# Fitting a nanobody to the helices of prefoldin subunit 4

How does a protein grip a surface that is both oily and charged? That is the problem on prefoldin subunit 4 from Psoroptidia, where our helical site sets leucine, isoleucine and proline among lysines, arginine and acidic residues. A binder has to cover the nonpolar groups while leaving the charges with partners or water.

The target, possibly one domain of the protein: MASIISSQSDPNKKIQIDVSNEDQQNINRFAKLNCKQEELSDKIKSIKRQMDNLEEAENELILADDFDEETSPNTNFRFMIGPTFIAVNKKEMETFIEIEKNKLKKKLDELDETLMPIKDEMSKIKSILYAKFGSNINLDSEEV

The starting nanobody: EVQLVESGGGLVQAGGSLRLSCVASGIDISNDDMAWYRQPPGNERDWVATINDGGTSYADSVKGRFTVSRDNAKNTLYLQMNSLEPEDTATYYCWDWDYLIWGQGTLVTVSS

This is the structural model for those sequences.
């Protein structure tokens, strides 16, 4: 039989999980940052959707050219500015689409810069908490 | 409008010192968690120092040489940088954790 002393050298090895004030602050900070990360991620998704819509509109301008054989009246495209529409030609519409795509790209870049320190801090807190608690804590996003 | 503006960067010889300032407008940073980051040329932005209500903390590469502090009367965050090395060359940014905003950056160049 192996020595009992070697198998019981640390009778406190079965540690009850104590959550210190510092651990609770880390958990609270992670939750706060996760909420903010989700908010920013939702904004990013919304902007990407708007970019996709602009690309689709751009493709429809190309297709309208392809059906130019039956161009009814000097047709103008409509572009929405706030609550109103203005009549524009194809070249003006292409320009407006490009300007809007550039605005959205700048917004995406700004959101990515804001997201970087948040993700970095969440990763650091995650490493600390998993090192202490292992499988007894779950900090993964609920995203499926 | 809320903004952070850094200043105090410049060219300094190795072994020298600089004090960076980050002046906040449109917000009161007295109770905010604040941090300094730096971006060496061609590299990613790295954490340097943090100040919050629990105190200050520093990256290993700057411990003992850099000190973060703030002056609430001037609504200003400071980074005192001593014993500067060429590896400290970077654009330095302040970051506010409560408002999630970056400053514009100030360039520090340390020559050998």
């Amino acid at each position: 039989m192996a020595s009992i002393i070697s198998s019981q050298s640390d009778p406190n090895k079965k540690i009850q999980i104590d959550v210190s004030n510092e651990d609770q602050q880390n958990i609270n900070r992670f939750a706060k940052l996760n909420c903010k990360q989700e908010e920013l991620s939702d904004k990013i998704k919304s902007i990407k959707r708007q970019m996709d819509n602009l690309e689709e509109a751009e493709n429809e301008l190309i297709l309208a050219d392809d059906f130019d054989e039956e161009t009814s009246p000097n047709t103008n495209f409509r572009f929405m500015i706030g609550p109103t529409f203005i009549a524009v030609n194809k070249k003006e519409m292409e320009t407006f689409i490009e300007i809007e795509k550039n605005k959205l790209k700048k917004k995406l870049d700004e959101l990515d810069e804001t997201l970087m320190p948040i993700k970095d801090e969440m990763s650091k807190i995650k490493s600390i908490l998993y090192a202490k608690f292992g499988s007894n804590i779950n900090l993964d996003s609920e995203e499926v | 409008e809320v903004q952070l503006v850094e200043s105090g960067g410049g060219l300094v010889q190795a072994g020298g010192s600089l004090r960076l300032s980050c002046v906040a407008s449109g917000i009161d940073i007295s109770n905010d968690d604040m941090a300094w980051y730096r971006q060496p040329p061609g590299n990613e932005r790295d954490w340097v120092a943090t100040i919050n209500d629990g105190g200050t903390s520093y990256a290993d590469s700057v411990k003992g040489r850099f000190t973060v502090s703030r002056d609430n009367a001037k609504n200003t965050l400071y980074l005192q940088m001593n014993s500067l090395e060429p590896e400290d060359t970077a654009t330095y940014y302040c970051w506010d954790w409560d408002y999630l905003i970056w400053g514009q950056g100030t360039l520090v160049t340390v020559s050998s």

Numbering runs sequentially along each chain, with no antibody scheme. Nothing here is measured in a lab: the structures and outcomes are all computed.

At the outset, the binder's CDR3 residues W95, W97 and L100 lie against the target, supported by framework residues Y37, R45 and W102. In CDR1, D33 forms a salt bridge with the target's R29. Each step makes a substitution in the binder and compares it with the template, meaning the best design so far.

## L100->M

Suppose we can only afford substitutions that improve binding. Does L100->M qualify? It does: predicted binding goes up.

Leucine at this CDR3 position touches the target's K36 and T114. Methionine keeps both and also reaches I118. Its longer, unbranched chain probably helps it settle against that nonpolar side chain. M100 joins the template.

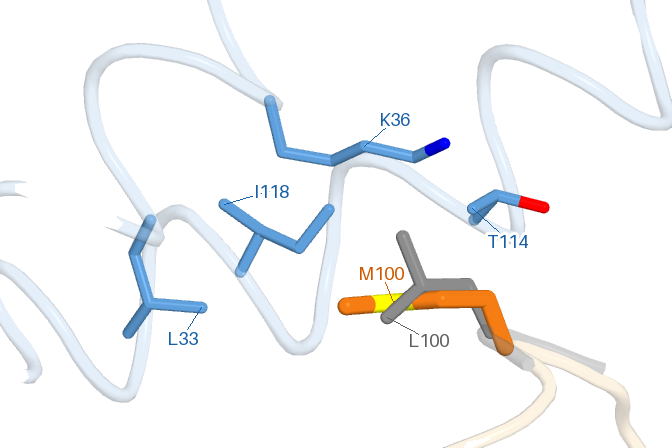
L100->M beside target L33, K36, T114 and I118, with the old side chain gray, the new one orange and target residues blue. The close-ups each come from a single predicted structure, whose polar contacts are dashed; only those that persist from model to model count as bonds in the text.

## M100->I

Does M100->I make the binder stick better? No, predicted binding is far worse.

Methionine rests against the target's K36, T114 and I118, but with isoleucine the binder has no reliable placement. Both residues are hydrophobic, so shape is the likelier issue: isoleucine branches right next to the backbone, which may suit this spot poorly. We keep M100.

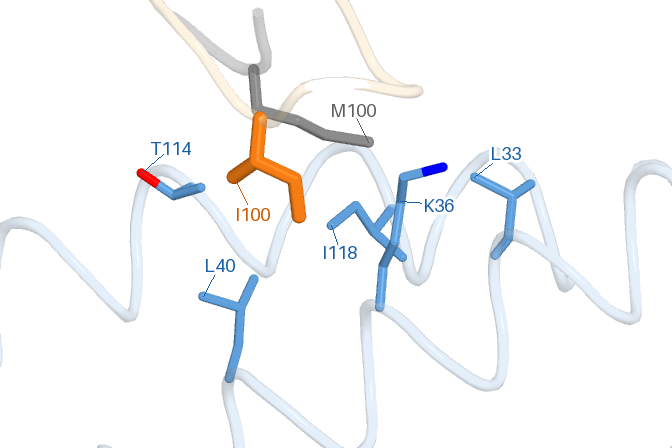
M100->I with target L33, K36, L40, T114 and I118.

## D33->W

Is D33->W a gain-of-affinity substitution? No, it sharply reduces predicted affinity.

A large ring system replaces the CDR1 aspartate that pairs with the target's R29, and the complex becomes too uncertain to read. Charge and size change together here, so this step alone cannot tell us which matters. The template stands.

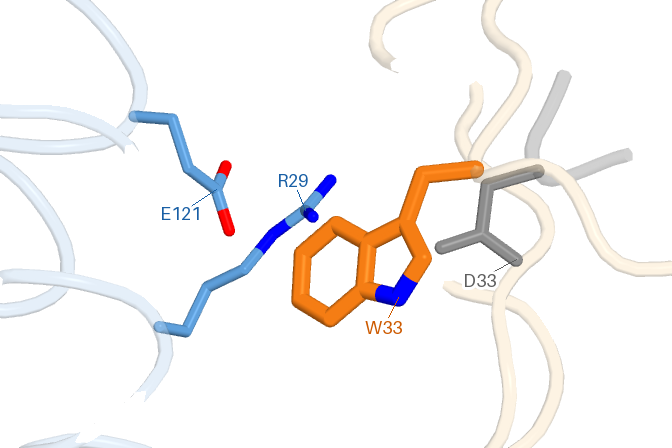
D33->W with target R29 and E121.

## W95->Y

If W95->Y were the only difference from the template, would binding remain the same? No, it is predicted to fall steeply.

This CDR3 tryptophan covers the target's T114 and P117. Tyrosine is aromatic too, yet it yields no convincing arrangement. Proline stacks well against aromatic faces, and the broader surface of tryptophan may be needed to cover both residues. W95 stays.

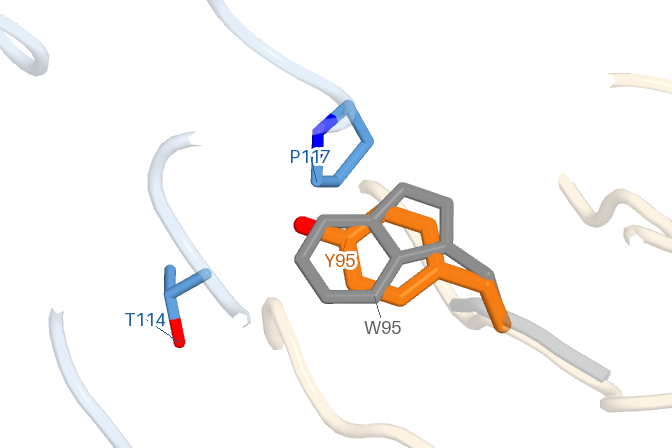
W95->Y laid onto the earlier design's pose, with target T114 and P117.

## M100->W

Would M100->W be preferred for engaging the target? No, the template is predicted to bind far better.

The fit against the target's K36, T114 and I118 gives way to an uncertain placement. Tryptophan offers more nonpolar surface, but a wide, rigid ring probably cannot follow the path that methionine takes. We keep M100.

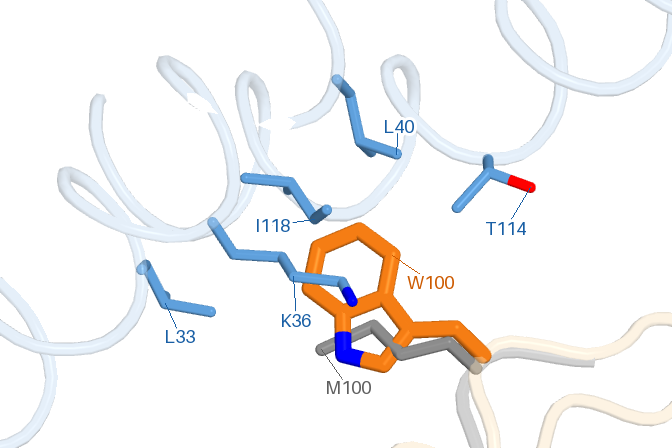
M100->W laid onto the earlier design's pose, with target L33, K36, L40, T114 and I118.

## D33->Y

After D33->Y, does binding go down? Yes, the prediction drops a long way.

Tyrosine could in principle lay its ring against the target's R29, in place of aspartate's salt bridge. No dependable complex emerges, however. As with tryptophan, bulk may be the obstacle, and the template is unchanged.

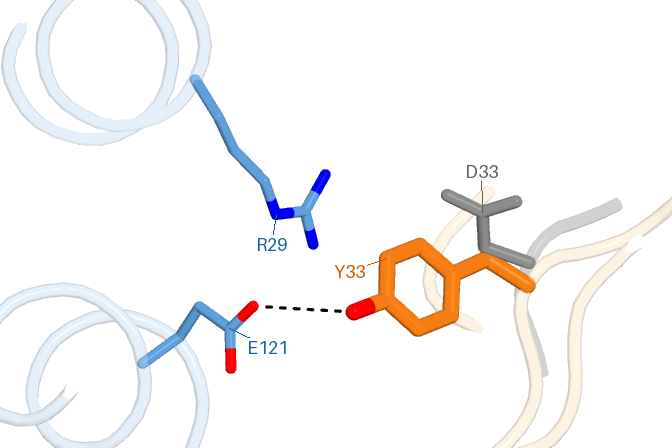
D33->Y with target R29 and E121.

## W97->V

Does W97->V earn a place by improving binding? It does not; predicted binding falls heavily.

In the starting design, this CDR3 tryptophan spans the target's L33, P117, I118 and E121. With valine, the binder finds no clear position. Valine is nonpolar but presumably too short to cover such a wide patch. The template keeps W97.

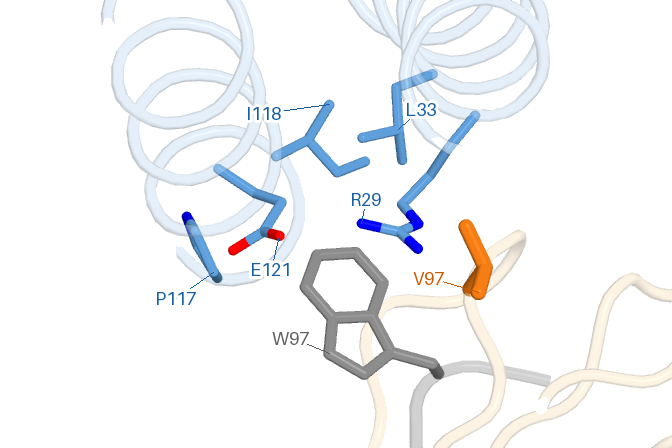
W97->V with target R29, L33, P117, I118 and E121.

## D33->L

Does D33->L give a tighter hold on the target? No, the modelled hold is much weaker.

Leucine branches as aspartate does, but is somewhat larger and cannot pair with the target's R29. Again the placement is unreliable, so the difficulty extends beyond aromatic rings. We discard the substitution.

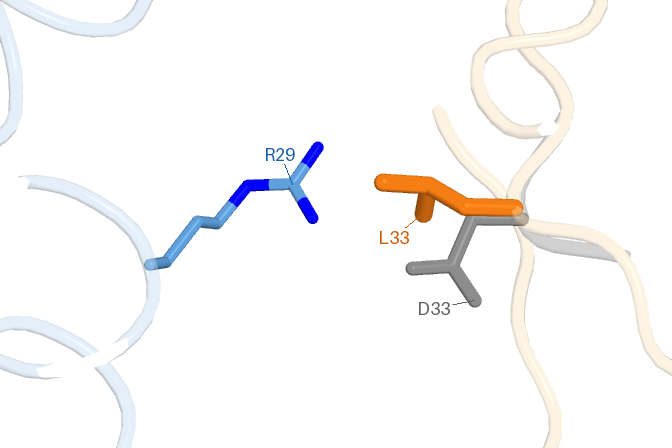
D33->L laid onto the earlier design's pose, with target R29.

## D33->F

Does D33->F gain affinity? No, expected affinity is greatly reduced.

Phenylalanine gives up the salt bridge to the target's R29 and, like tyrosine, produces no trustworthy complex. Since it lacks tyrosine's hydroxyl, that group is unlikely to be the trouble. The template stands.

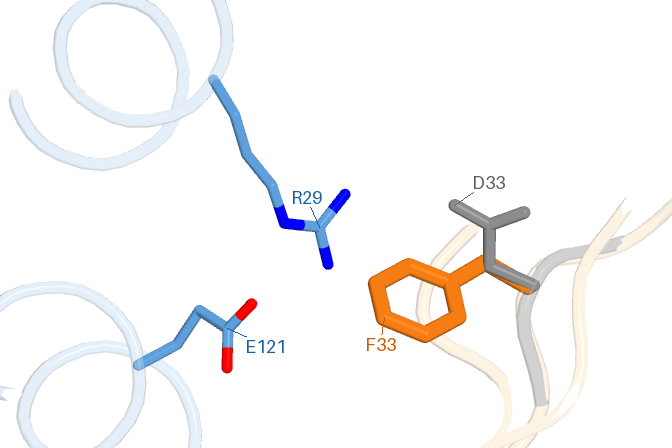
D33->F laid onto the earlier design's pose, with target R29 and E121.

## D33->G

With D33->G as the only difference, would binding remain the same? No, it is predicted to increase.

Glycine loses the salt bridge to the target's R29 and makes no consistent contact of its own. Elsewhere, the binder's framework Y37 gains a hydrogen bond to the target's D120.

So the salt bridge is dispensable, and its loss alone cannot explain the other results here. A better inference is that space is tight: larger side chains interfere, while having none may let the binder settle differently. Glycine's backbone freedom could also contribute. G33 joins the template.

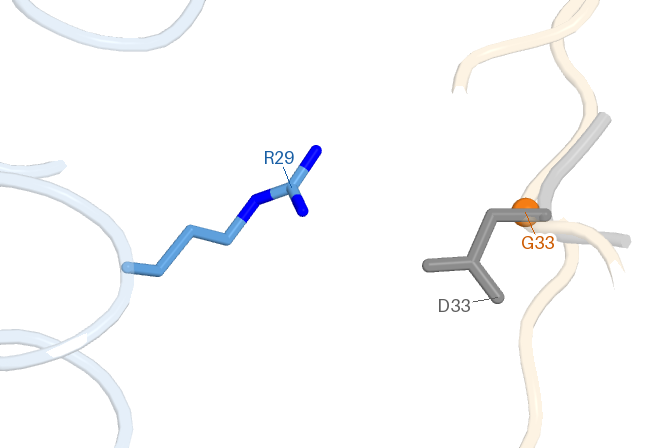
D33->G with target R29.

## W95->P

Would W95->P engage the target better than the template? No, the prediction favors the template by a wide margin.

The ring that covers the target's T114 and P117 is gone, and the binder's position becomes doubtful. Proline offers much less surface and also constrains the backbone, either of which could matter. W95 stays.

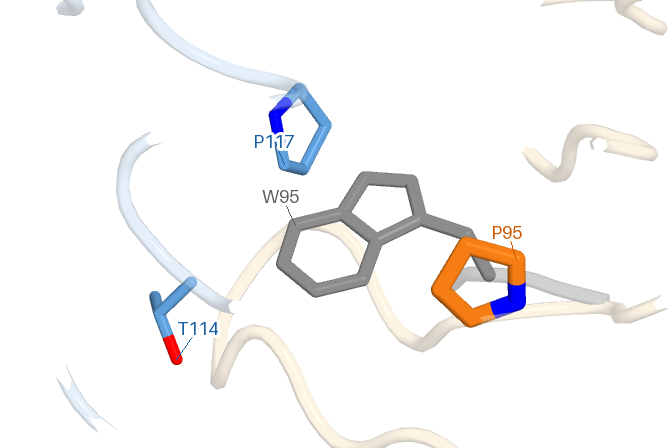
W95->P laid onto the earlier design's pose, with target T114 and P117.

## M100->L

Does binding go down after M100->L? No, predicted binding stays about level.

Leucine keeps the target's K36 but loses T114 and I118, while the binder's R45 gains a salt bridge with the target's E113. That gain may offset the losses. Methionine's advantage with D33 is thus not evident with G33, a reminder that a substitution's value can depend on the rest of the design. With nothing gained overall, we keep M100.

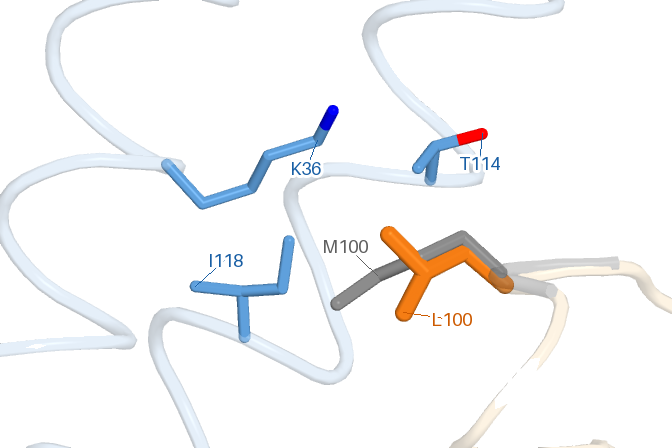
M100->L with target K36, T114 and I118.

## W95->T

If only improvements make the cut, does W95->T? It does not; computed binding is far lower.

Small, polar threonine replaces the broad face over the target's T114 and P117, and no credible complex results. Taken with tyrosine and proline, this suggests that the position needs tryptophan's size and shape. The template is unchanged.

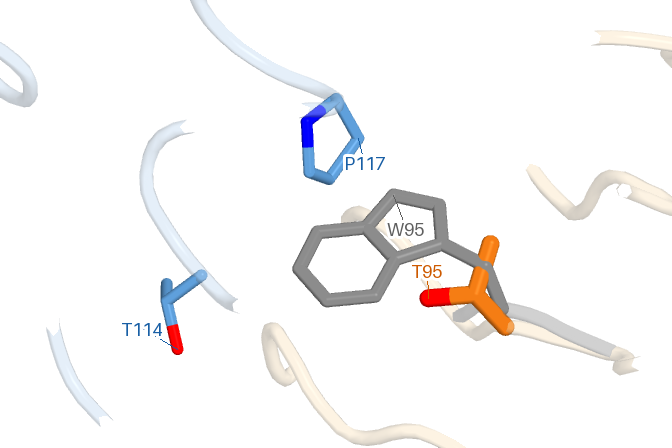
W95->T laid onto the earlier design's pose, with target T114 and P117.

## W97->Q

Does W97->Q help the binder stick? No, it makes predicted binding worse.

In the current template, W97 touches the target's P117, I118 and E121. Glutamine leaves all three, resting on L33 and hydrogen bonding to R29 instead. The binder's D98 also gains a salt bridge with the target's K32. These new contacts apparently do not repay the loss of a ring over P117 and its neighbors. W97 stays.

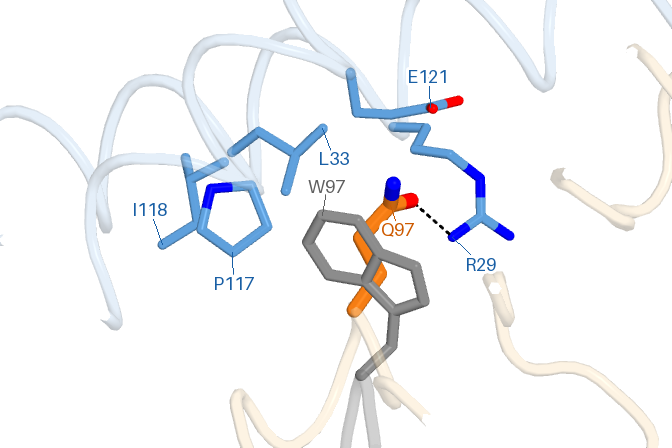
W97->Q with target R29, L33, P117, I118 and E121.

## W97->Y

Is W97->Y a gain-of-affinity substitution? Yes, predicted affinity improves.

Tyrosine keeps the target's P117 and E121, exchanges I118 for L33, and adds a hydrogen bond to E121. Around it, the binder's W95 picks up I118, N52 meets R29, and D98 forms a salt bridge with K32. The binder's W102 loses its packing against E113.

Tyrosine seems to suit this mixed surface, with a ring for the nonpolar part and a hydroxyl for the carboxylate. The D98 salt bridge also appears with glutamine, so it is not sufficient for a gain. Y97 joins the template.

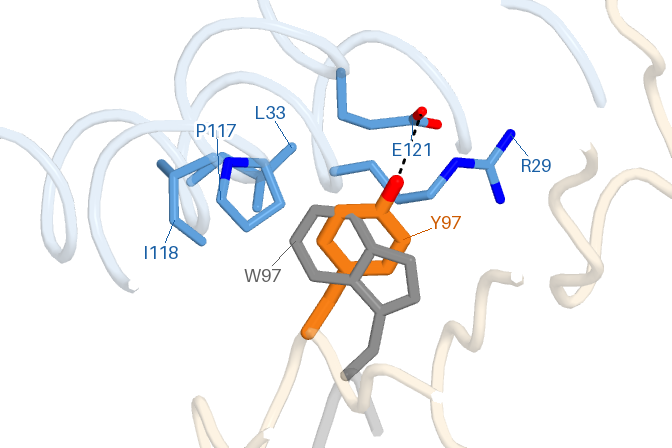
W97->Y with target R29, L33, P117, I118 and E121.

## N52->R

Would binding remain the same with N52->R? No, it is predicted to decrease.

This CDR2 asparagine lies against the target's R29. Arginine keeps that contact and adds a hydrogen bond to the target's N26, but brings two positive charges close together. The binder's Y97 also loses its hydrogen bond to E121. The repulsion and the lost bond plausibly outweigh the new one, and we keep N52.

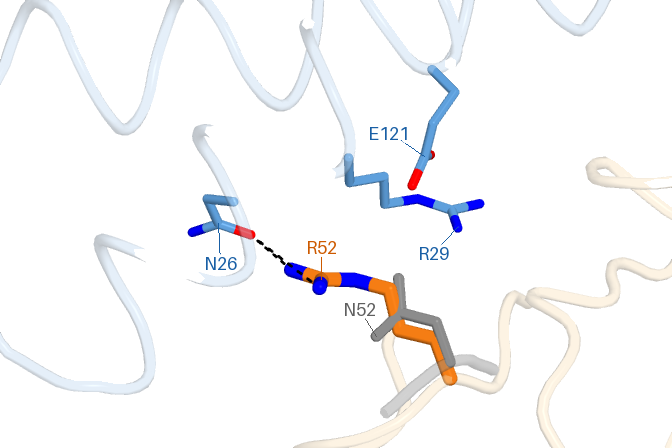
N52->R with target N26, R29 and E121.

## What this target wants

The best design is D33->G + W97->Y + L100->M. It is predicted to bind far better than the start, though the modelled interface carries only moderate confidence.

Its sequence: EVQLVESGGGLVQAGGSLRLSCVASGIDISNDGMAWYRQPPGNERDWVATINDGGTSYADSVKGRFTVSRDNAKNTLYLQMNSLEPEDTATYYCWDYDYMIWGQGTLVTVSS

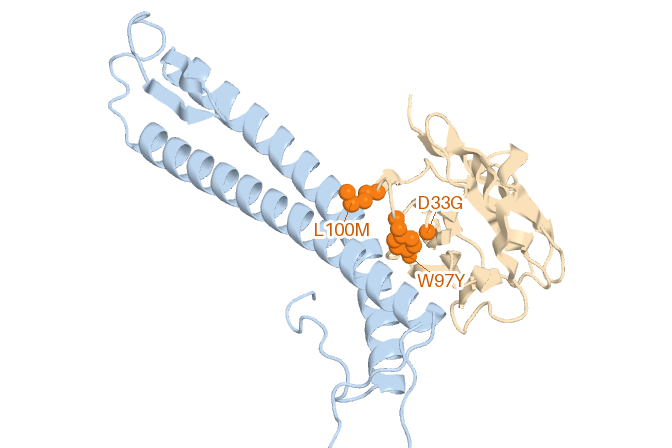
The whole final complex, with the target pale blue, the binder pale orange and side chains that differ from the start as orange spheres.

The predictions favor an aromatic center in CDR3. The binder needs tryptophan at 95 over the target's T114, P117 and I118, and does best with tyrosine at 97, covering L33 and P117 while bonding to E121. Position 100 suits methionine, which touches the target's K36, L40, T114 and I118, although leucine does about as well alongside G33. Glycine is the favored residue at 33.

Around that center, the binder's Y37, R45 and W102 lie against the target's M116, and W47 meets K124. Y37 hydrogen bonds to D120, and W102 to the backbone of E113. The binder's D53 and D98 pair with the target's R29 and K32. None of these supporting positions is varied here, so their individual worth is unknown.

The predictions argue against bulky side chains at 33, smaller replacements for W95, valine or glutamine at 97, isoleucine or tryptophan at 100, and a positive charge at 52 beside the target's R29.